# Nanobody design against a GIY-YIG domain-containing protein

The nanobody covers a surface of strands, helices and loops on a GIY-YIG domain-containing protein from Pseudomonadota. Aromatic and aliphatic side chains make up much of this patch, with acidic residues among them.

Target sequence: MAFWTYMLKCADGHFYVGHSDNLEARVAAHQSGTIGGYTHCRRPVVLVWSEYFSKREEAIAAERQIKGWSRAKKRALIDGDWGLISRLARSRS

Starting nanobody: QVQLQESGGGLVQAGGSLRLSCAASGSIFSLLNMGWYRQAPGKEREFVAAITIIGNTRYADSVKGRFTISRDNAKNTVYLQMNSLKPEDTAVYYCAVFSVLSERFLYWGQGTQVTVSS

Folding the sequences together gives this model.
Amino acid sequence: MAFWTYMLKCADGHFYVGHSDNLEARVAAHQSGTIGGYTHCRRPVVLVWSEYFSKREEAIAAERQIKGWSRAKKRALIDGDWGLISRLARSRS
Amino acid sequence: QVQLQESGGGLVQAGGSLRLSCAASGSIFSLLNMGWYRQAPGKEREFVAAITIIGNTRYADSVKGRFTISRDNAKNTVYLQMNSLKPEDTAVYYCAVFSVLSERFLYWGQGTQVTVSS
Repeated sequence: MAFWTYMLKCADGHFYVGHSDNLEARVAAHQSGTIGGYTHCRRPVVLVWSEYFSKREEAIAAERQIKGWSRAKKRALIDGDWGLISRLARSRS
Repeated sequence: QVQLQESGGGLVQAGGSLRLSCAASGSIFSLLNMGWYRQAPGKEREFVAAITIIGNTRYADSVKGRFTISRDNAKNTVYLQMNSLKPEDTAVYYCAVFSVLSERFLYWGQGTQVTVSS
């Protein structure tokens, strides 16, 4: 079963971080306004980053970690961490 | 689970062009960060290009200005347009899904051979 951690860019430019076992439905719910809270009044929202995990606890842990990040670190996820991507290719992992 | 299949490789003269395609199975393609990597015999795997879900692109210095990565979410496909090919570009080219946080590739294709003759 797939679990996702994701980031939305809100209309005010701030980032929202969440997790879900059905990312497409969750993003649609944020966009339609059926989810209350932070994103409801900050629509439109746009999915700007997501990553897949095999376990729910991994997605929850990633969500907690990313919520504490600076805007610069969150933007690095959105833009793709160039150094990491290059290192992954070399490591064959 | 996502399955990836590369195509478009072959033999080409130096200075020529090829377009690689990577077809992905499943409805989640638009949610995936994608990359192209290559490996020549006896060498380590080398990053070539990446494209994020929002369309930001990055390239290895060795291919900047010659290669272009793009995606078509309606066709569940990522492309690598390779121009001005050199013998040094000879390798098996792999399409992959990457994860920054888990520091791993999540899915790999089987690869497609590109051979550039002088």

All structures and effects described here come from computer prediction of the interface, not from measurement. Numbering is sequential along each chain and follows no antibody scheme. Each variant is built on and compared with the current lead, initially the starting nanobody.

## 1. T52S

Thr52 in CDR2 lightly brushes target Ile78, Asp79 and Gly80. With serine here, predicted binding is greatly reduced. No reliable pose emerges, and such faint contacts do not explain the loss, though threonine's methyl group may help shape the loop.

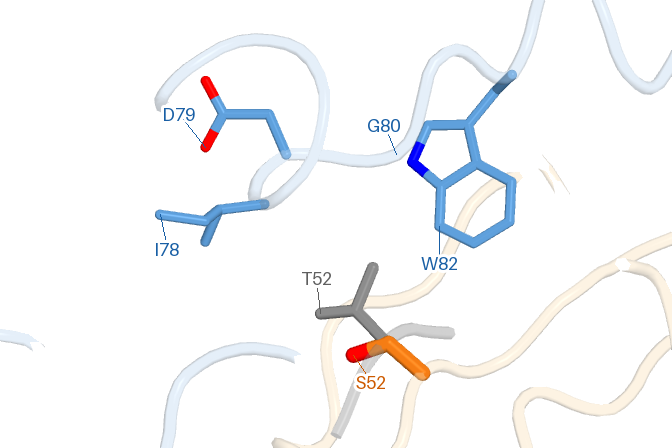
T52S, with the old side chain in gray, the new one in orange, and target Ile78, Asp79, Gly80 and Trp82 in blue. Each close-up shows one of several predicted models, with close polar atoms joined by dashes; a bond that most other predictions lack is treated as absent in the text.

## 2. L101N

Leu101 in CDR3 rests against target Trp49, Glu51, Ile66, Trp69 and Leu77, and makes a backbone hydrogen bond to Glu51. The asparagine variant is predicted to bind more weakly. Its placement is uncertain, but a polar amide probably suits this largely hydrophobic pocket poorly.

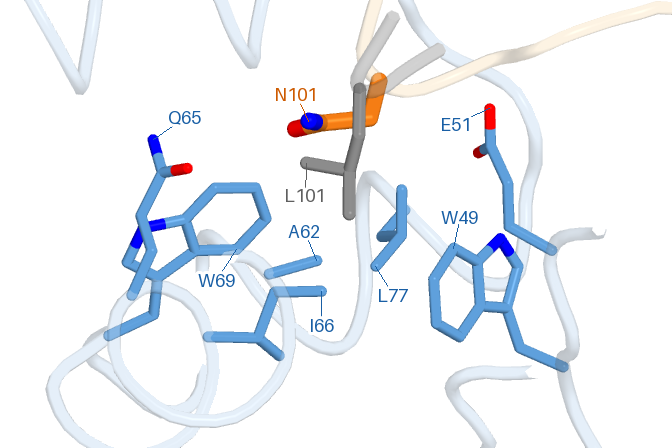
L101N among target residues including Trp49, Glu51, Ile66, Trp69 and Leu77.

## 3. N33S

Asn33 in CDR1 makes only glancing contact with target Trp49 and Ser50. Replacement by serine is computed to be unfavorable. The model settles on no dependable pose; serine may be too short for polar interactions within asparagine's reach.

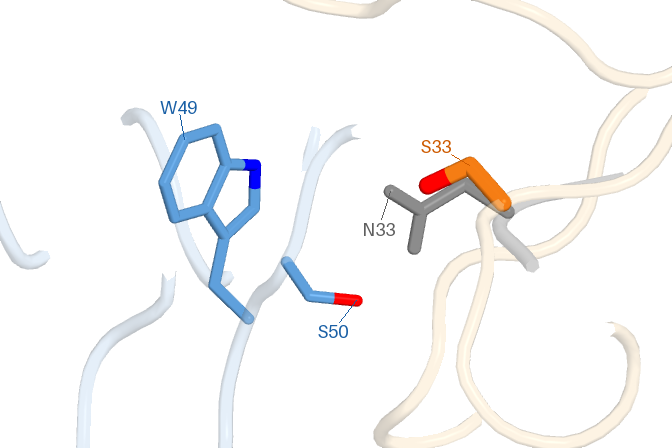
N33S beside target Trp49 and Ser50.

## 4. L31I

Leu31 in CDR1 lies against target Trp4 and Leu23, with a backbone hydrogen bond to Ser50. Isoleucine reduces predicted binding. It keeps these contacts and adds target Leu47, but binder Ile53 trades target Leu47 and Val48 for Ser50, and binder Leu101 loses target Leu77. Branching nearer the backbone may disturb the surrounding fit.

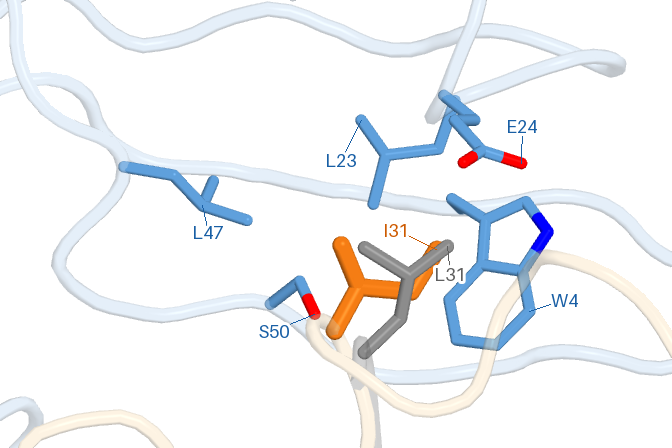
L31I with target Trp4, Leu23, Glu24, Leu47 and Ser50.

## 5. N33D

Aspartate replaces binder Asn33, which grazes target Trp49 and Ser50. By the model, this variant is far less likely to bind. No trustworthy pose results. Aspartate keeps the shape but adds a charge and cannot donate a side-chain hydrogen bond, which could be costly beside the target's strand.

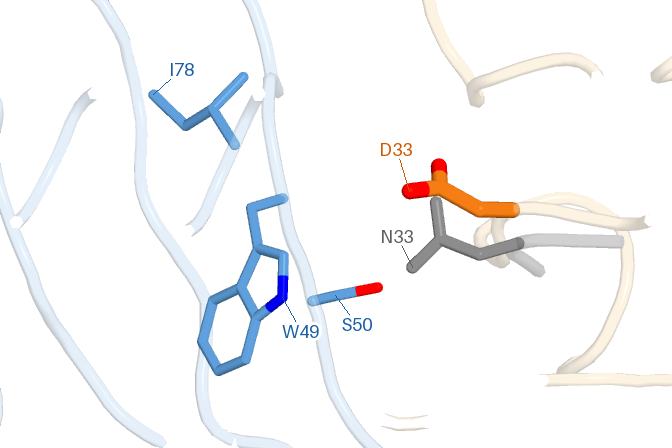
N33D near target Trp49, Ser50 and Ile78.

## 6. F105L

Phe105 in CDR3 has no consistent contact with the target. Leucine here is predicted to destabilize the complex. The pose becomes uncertain, and target contacts offer no explanation; the aromatic ring may support CDR3 itself.

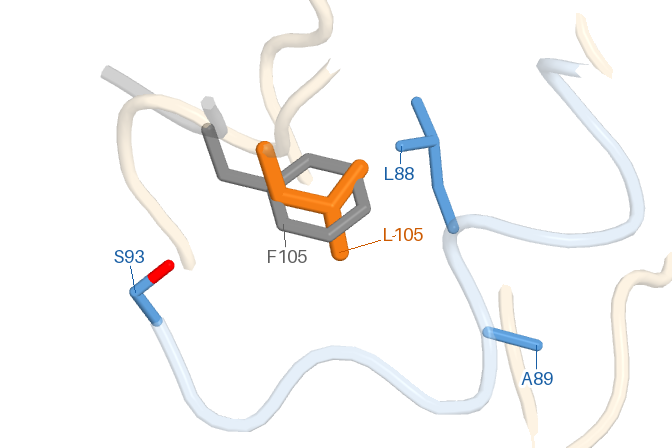
F105L with target Leu88, Ala89 and Ser93.

## 7. L101E

Glutamate replaces binder Leu101 among target Trp49, Glu51, Ile66, Trp69 and Leu77. Predicted binding is reduced. The model cannot place the binder with confidence, plausibly because the original pose would bury a negative charge beside target Glu51.

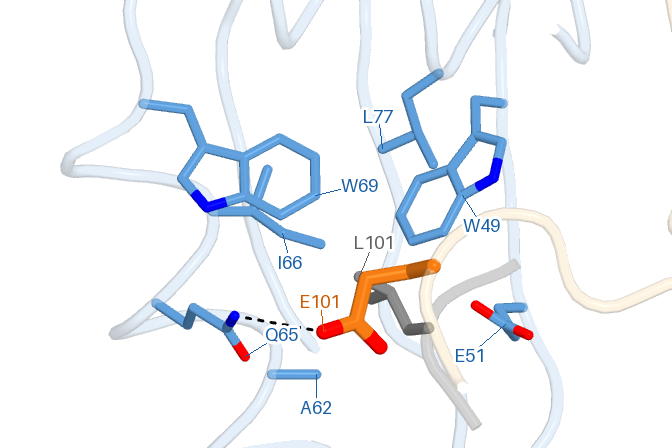
L101E and the target pocket, including Trp49, Glu51, Ile66, Trp69 and Leu77.

## 8. S27G

Ser27 in CDR1 only just reaches target Glu24. Glycine leaves predicted binding essentially unchanged and is not carried forward. It makes no lasting target contact, while binder Ile28 moves from target Trp4 to Glu24. The serine side chain appears to contribute little.

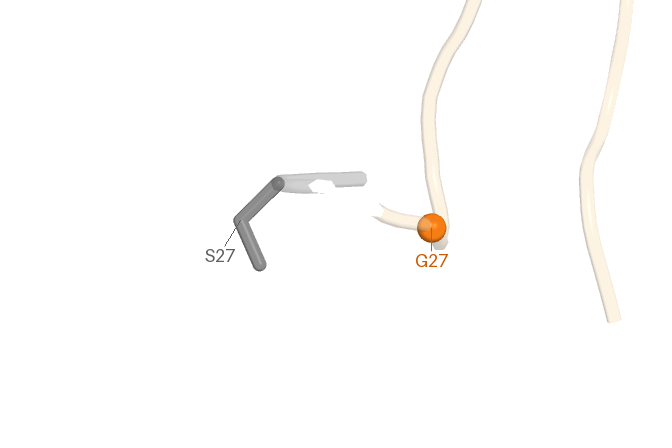
S27G, with the old binder laid onto the new pose and no target residue close enough to draw.

## 9. A50S

Ala50 in CDR2 does not regularly touch the target. The serine variant is predicted to bind more weakly. The new side chain meets target Trp82, while binder Arg58 shifts from that ring to target Asp81 and binder Leu101 loses target Leu77. The added contact may come at the expense of better ones.

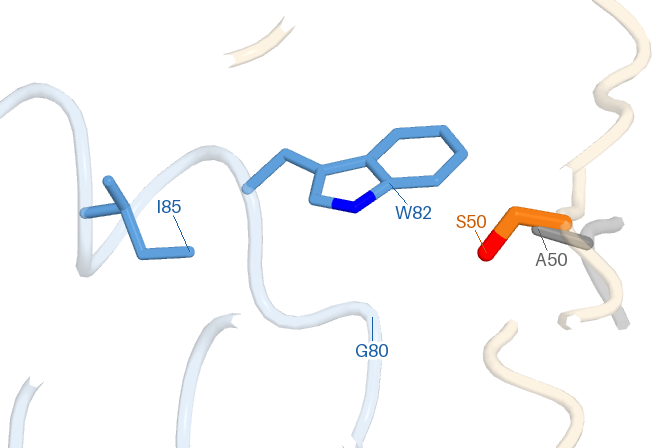
A50S with target Gly80, Trp82 and Ile85.

## 10. F105W

Tryptophan replaces binder Phe105, which lacks a steady partner on the target. Predicted binding is about the same, and the current lead stays. Tryptophan also finds no steady partner. Taken with F105L, this suggests that a large aromatic side chain serves the binder's own structure here.

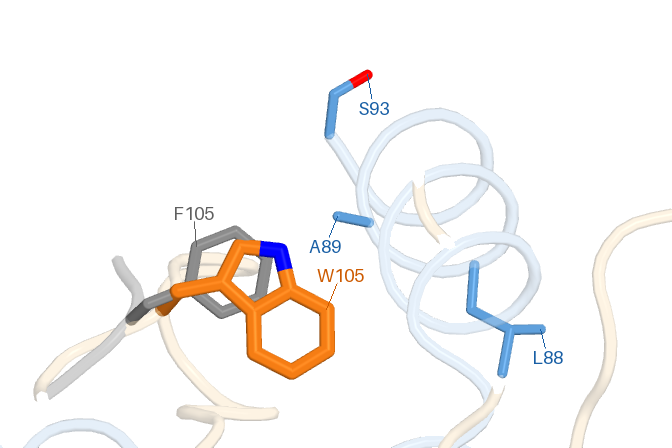
F105W with target Leu88, Ala89 and Ser93.

## 11. S99R

Ser99 in CDR3 hydrogen-bonds to target Glu51. Arginine improves predicted binding, and this variant becomes the current lead. Arg99 forms a salt bridge with target Glu51, lies against Glu51 and Phe53, and hydrogen-bonds to the backbone of Tyr52. Its length and positive charge probably suit this acidic and aromatic strand. Elsewhere, binder Arg58 gains a salt bridge with target Asp81, although binder Leu101 loses its packing against target Trp49 and Glu51.

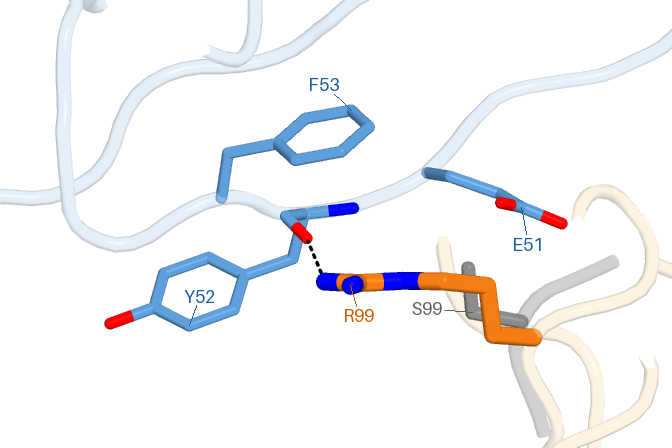
S99R alongside target Glu51, Tyr52 and Phe53.

## 12. I54Y

In the current lead, which now carries S99R, Ile54 of CDR2 sits against target Val48. Tyrosine is computed to be unfavorable. It retains that contact and adds target Ile78, so the contacts do not explain the result. The larger ring may be harder to accommodate.

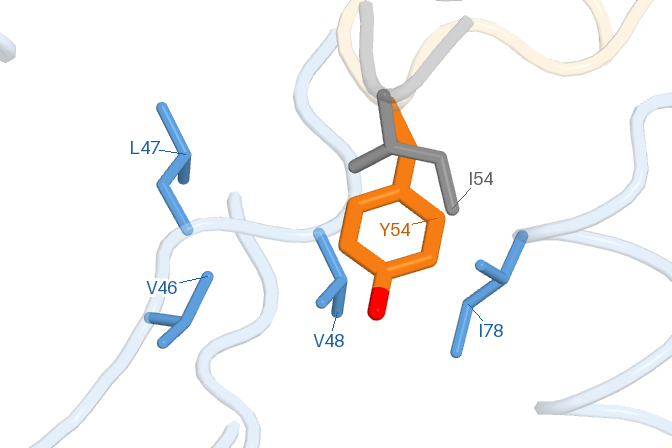
I54Y with target Val46, Leu47, Val48 and Ile78.

## 13. L101A

Binder Leu101 now nestles against target Ile66, Trp69 and Leu77, with its backbone hydrogen bond to Glu51. Trimming it to alanine reduces predicted binding. The hydrogen bond survives, but the side-chain packing disappears. Together with L101N and L101E, this suggests that the pocket needs both hydrophobicity and sufficient bulk.

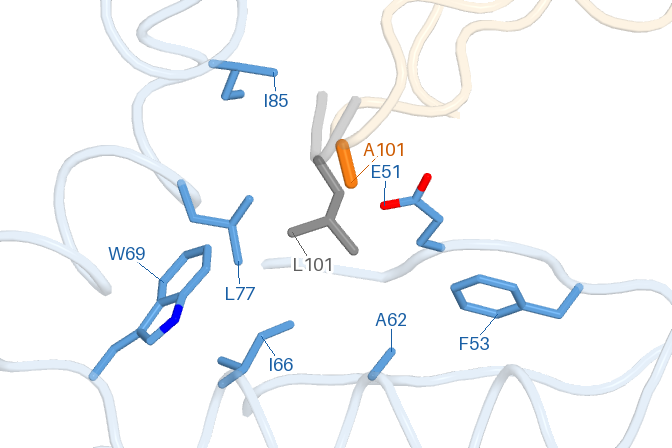
L101A with target residues including Glu51, Ile66, Trp69 and Leu77.

## 14. R58Y

Arg58 in CDR2 contacts target Gly80, Asp81 and Trp82, forming a salt bridge with Asp81. Tyrosine is predicted to destabilize the complex. It touches target Gly80 and hydrogen-bonds to the backbone of Asp79, which probably fails to make up for the lost charge pair. Binder Phe47 also loses target Trp82.

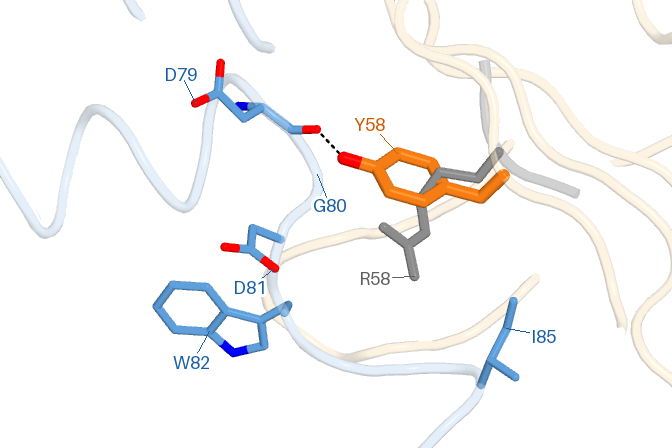
R58Y with target Asp79, Gly80, Asp81, Trp82 and Ile85.

## 15. I53V

Ile53 in CDR2 lies across target Leu47, Val48 and Trp49. The valine variant is less likely to bind, by the model. Of those partners it keeps only Trp49, suggesting that isoleucine's extra carbon provides the reach to cover this strand.

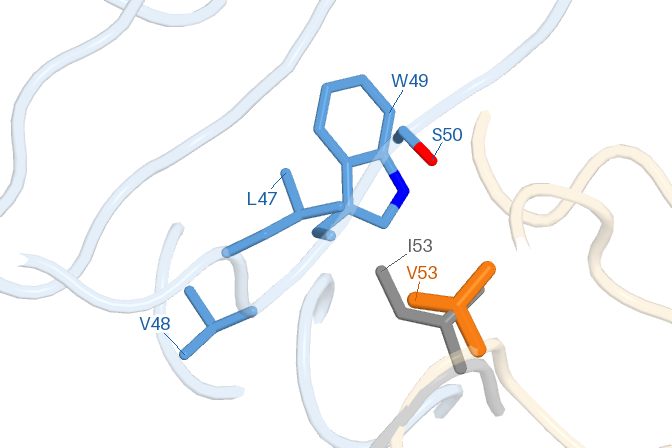
I53V beside target Leu47, Val48, Trp49 and Ser50.

## 16. R58E

This replacement reverses the charge of binder Arg58, which pairs with target Asp81 and touches Gly80 and Trp82. Predicted binding is reduced. Glutamate merely skims target Asp79 and Gly80. As with tyrosine, the salt bridge is gone, and the nearby aspartates may also repel the new side chain.

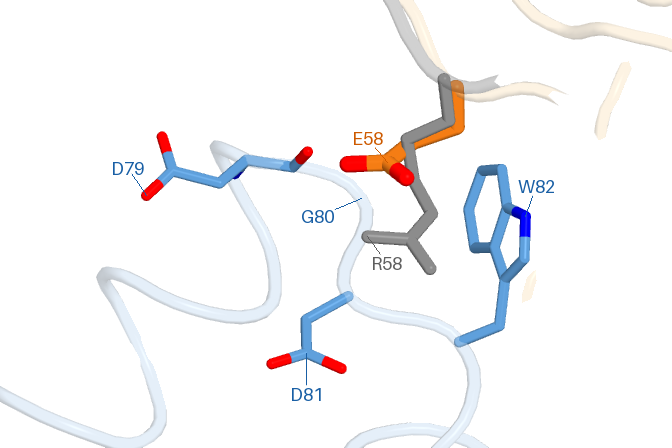
R58E with target Asp79, Gly80, Asp81 and Trp82.

## 17. N33L

In the current lead, binder Asn33 hydrogen-bonds to the backbone of target Ser50. The leucine variant is predicted to bind more weakly. The pose shifts, and leucine holds no stable contact with the target. With the serine and aspartate results, this points to a need for both the reach and the hydrogen-bond donor of asparagine.

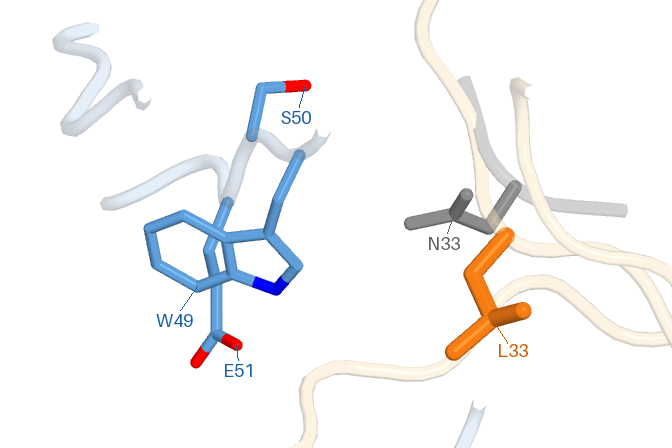
N33L near target Trp49, Ser50 and Glu51.

## 18. E103G

Glu103 in CDR3 leans on target Trp82. With glycine, predicted binding is greatly improved, and the variant becomes the current lead. Gly103 scarcely meets that ring, but binder Leu101 regains its packing against target Trp49 and Glu51, and binder Asn56 gains a hydrogen bond to the backbone of target Ile78. Glycine's flexibility may let CDR3 settle, or removing a negative charge near an acidic surface may help; this variant cannot separate the two.

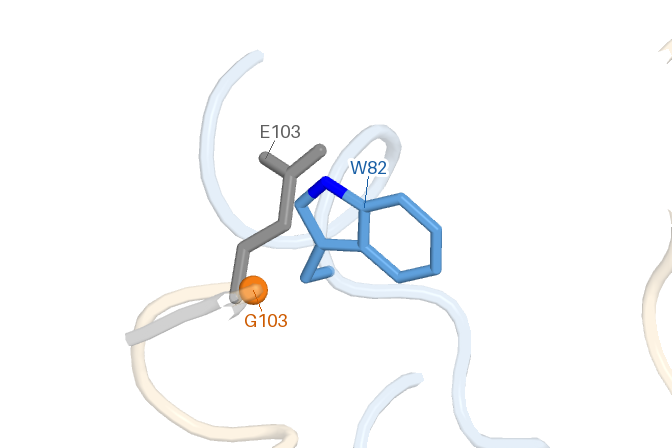
E103G beside target Trp82.

## The resulting design and the target's preferences

The best design overall carries S99R and E103G, and is predicted to bind much more tightly than the starting nanobody, with a confidently modelled interface.

Final sequence: QVQLQESGGGLVQAGGSLRLSCAASGSIFSLLNMGWYRQAPGKEREFVAAITIIGNTRYADSVKGRFTISRDNAKNTVYLQMNSLKPEDTAVYYCAVFRVLSGRFLYWGQGTQVTVSS

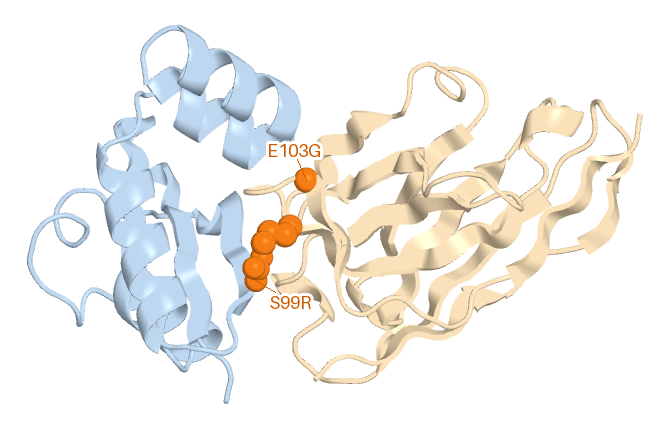
The whole final complex, with the target in pale blue, the binder in pale orange, and the S99R and E103G sites as orange spheres.

The predictions favor a binder that combines hydrophobic packing with hydrogen bonds along the target strand around Ser50 and Glu51. Binder Leu101 fills the pocket lined by target Trp49, Ile66, Trp69 and Leu77. Binder Leu31 covers target Trp4 and Leu23, while binder Ile53 and Ile54 cover the strand around target Val48.

Around this core, the model prefers arginine at binder positions 99 and 58, paired with target Glu51 and Asp81 respectively. In the binder it also favors asparagine at 33, threonine at 52, alanine at 50, an aromatic ring at 105 and glycine over glutamate at 103, although several of these hardly touch the target.

The predictions argue against polar or small side chains at binder position 101, loss of the positive charge at 58, tyrosine at 54, and especially aspartate at 33. Even conservative replacements call for care, since L31I, I53V and above all T52S are computed to be unfavorable.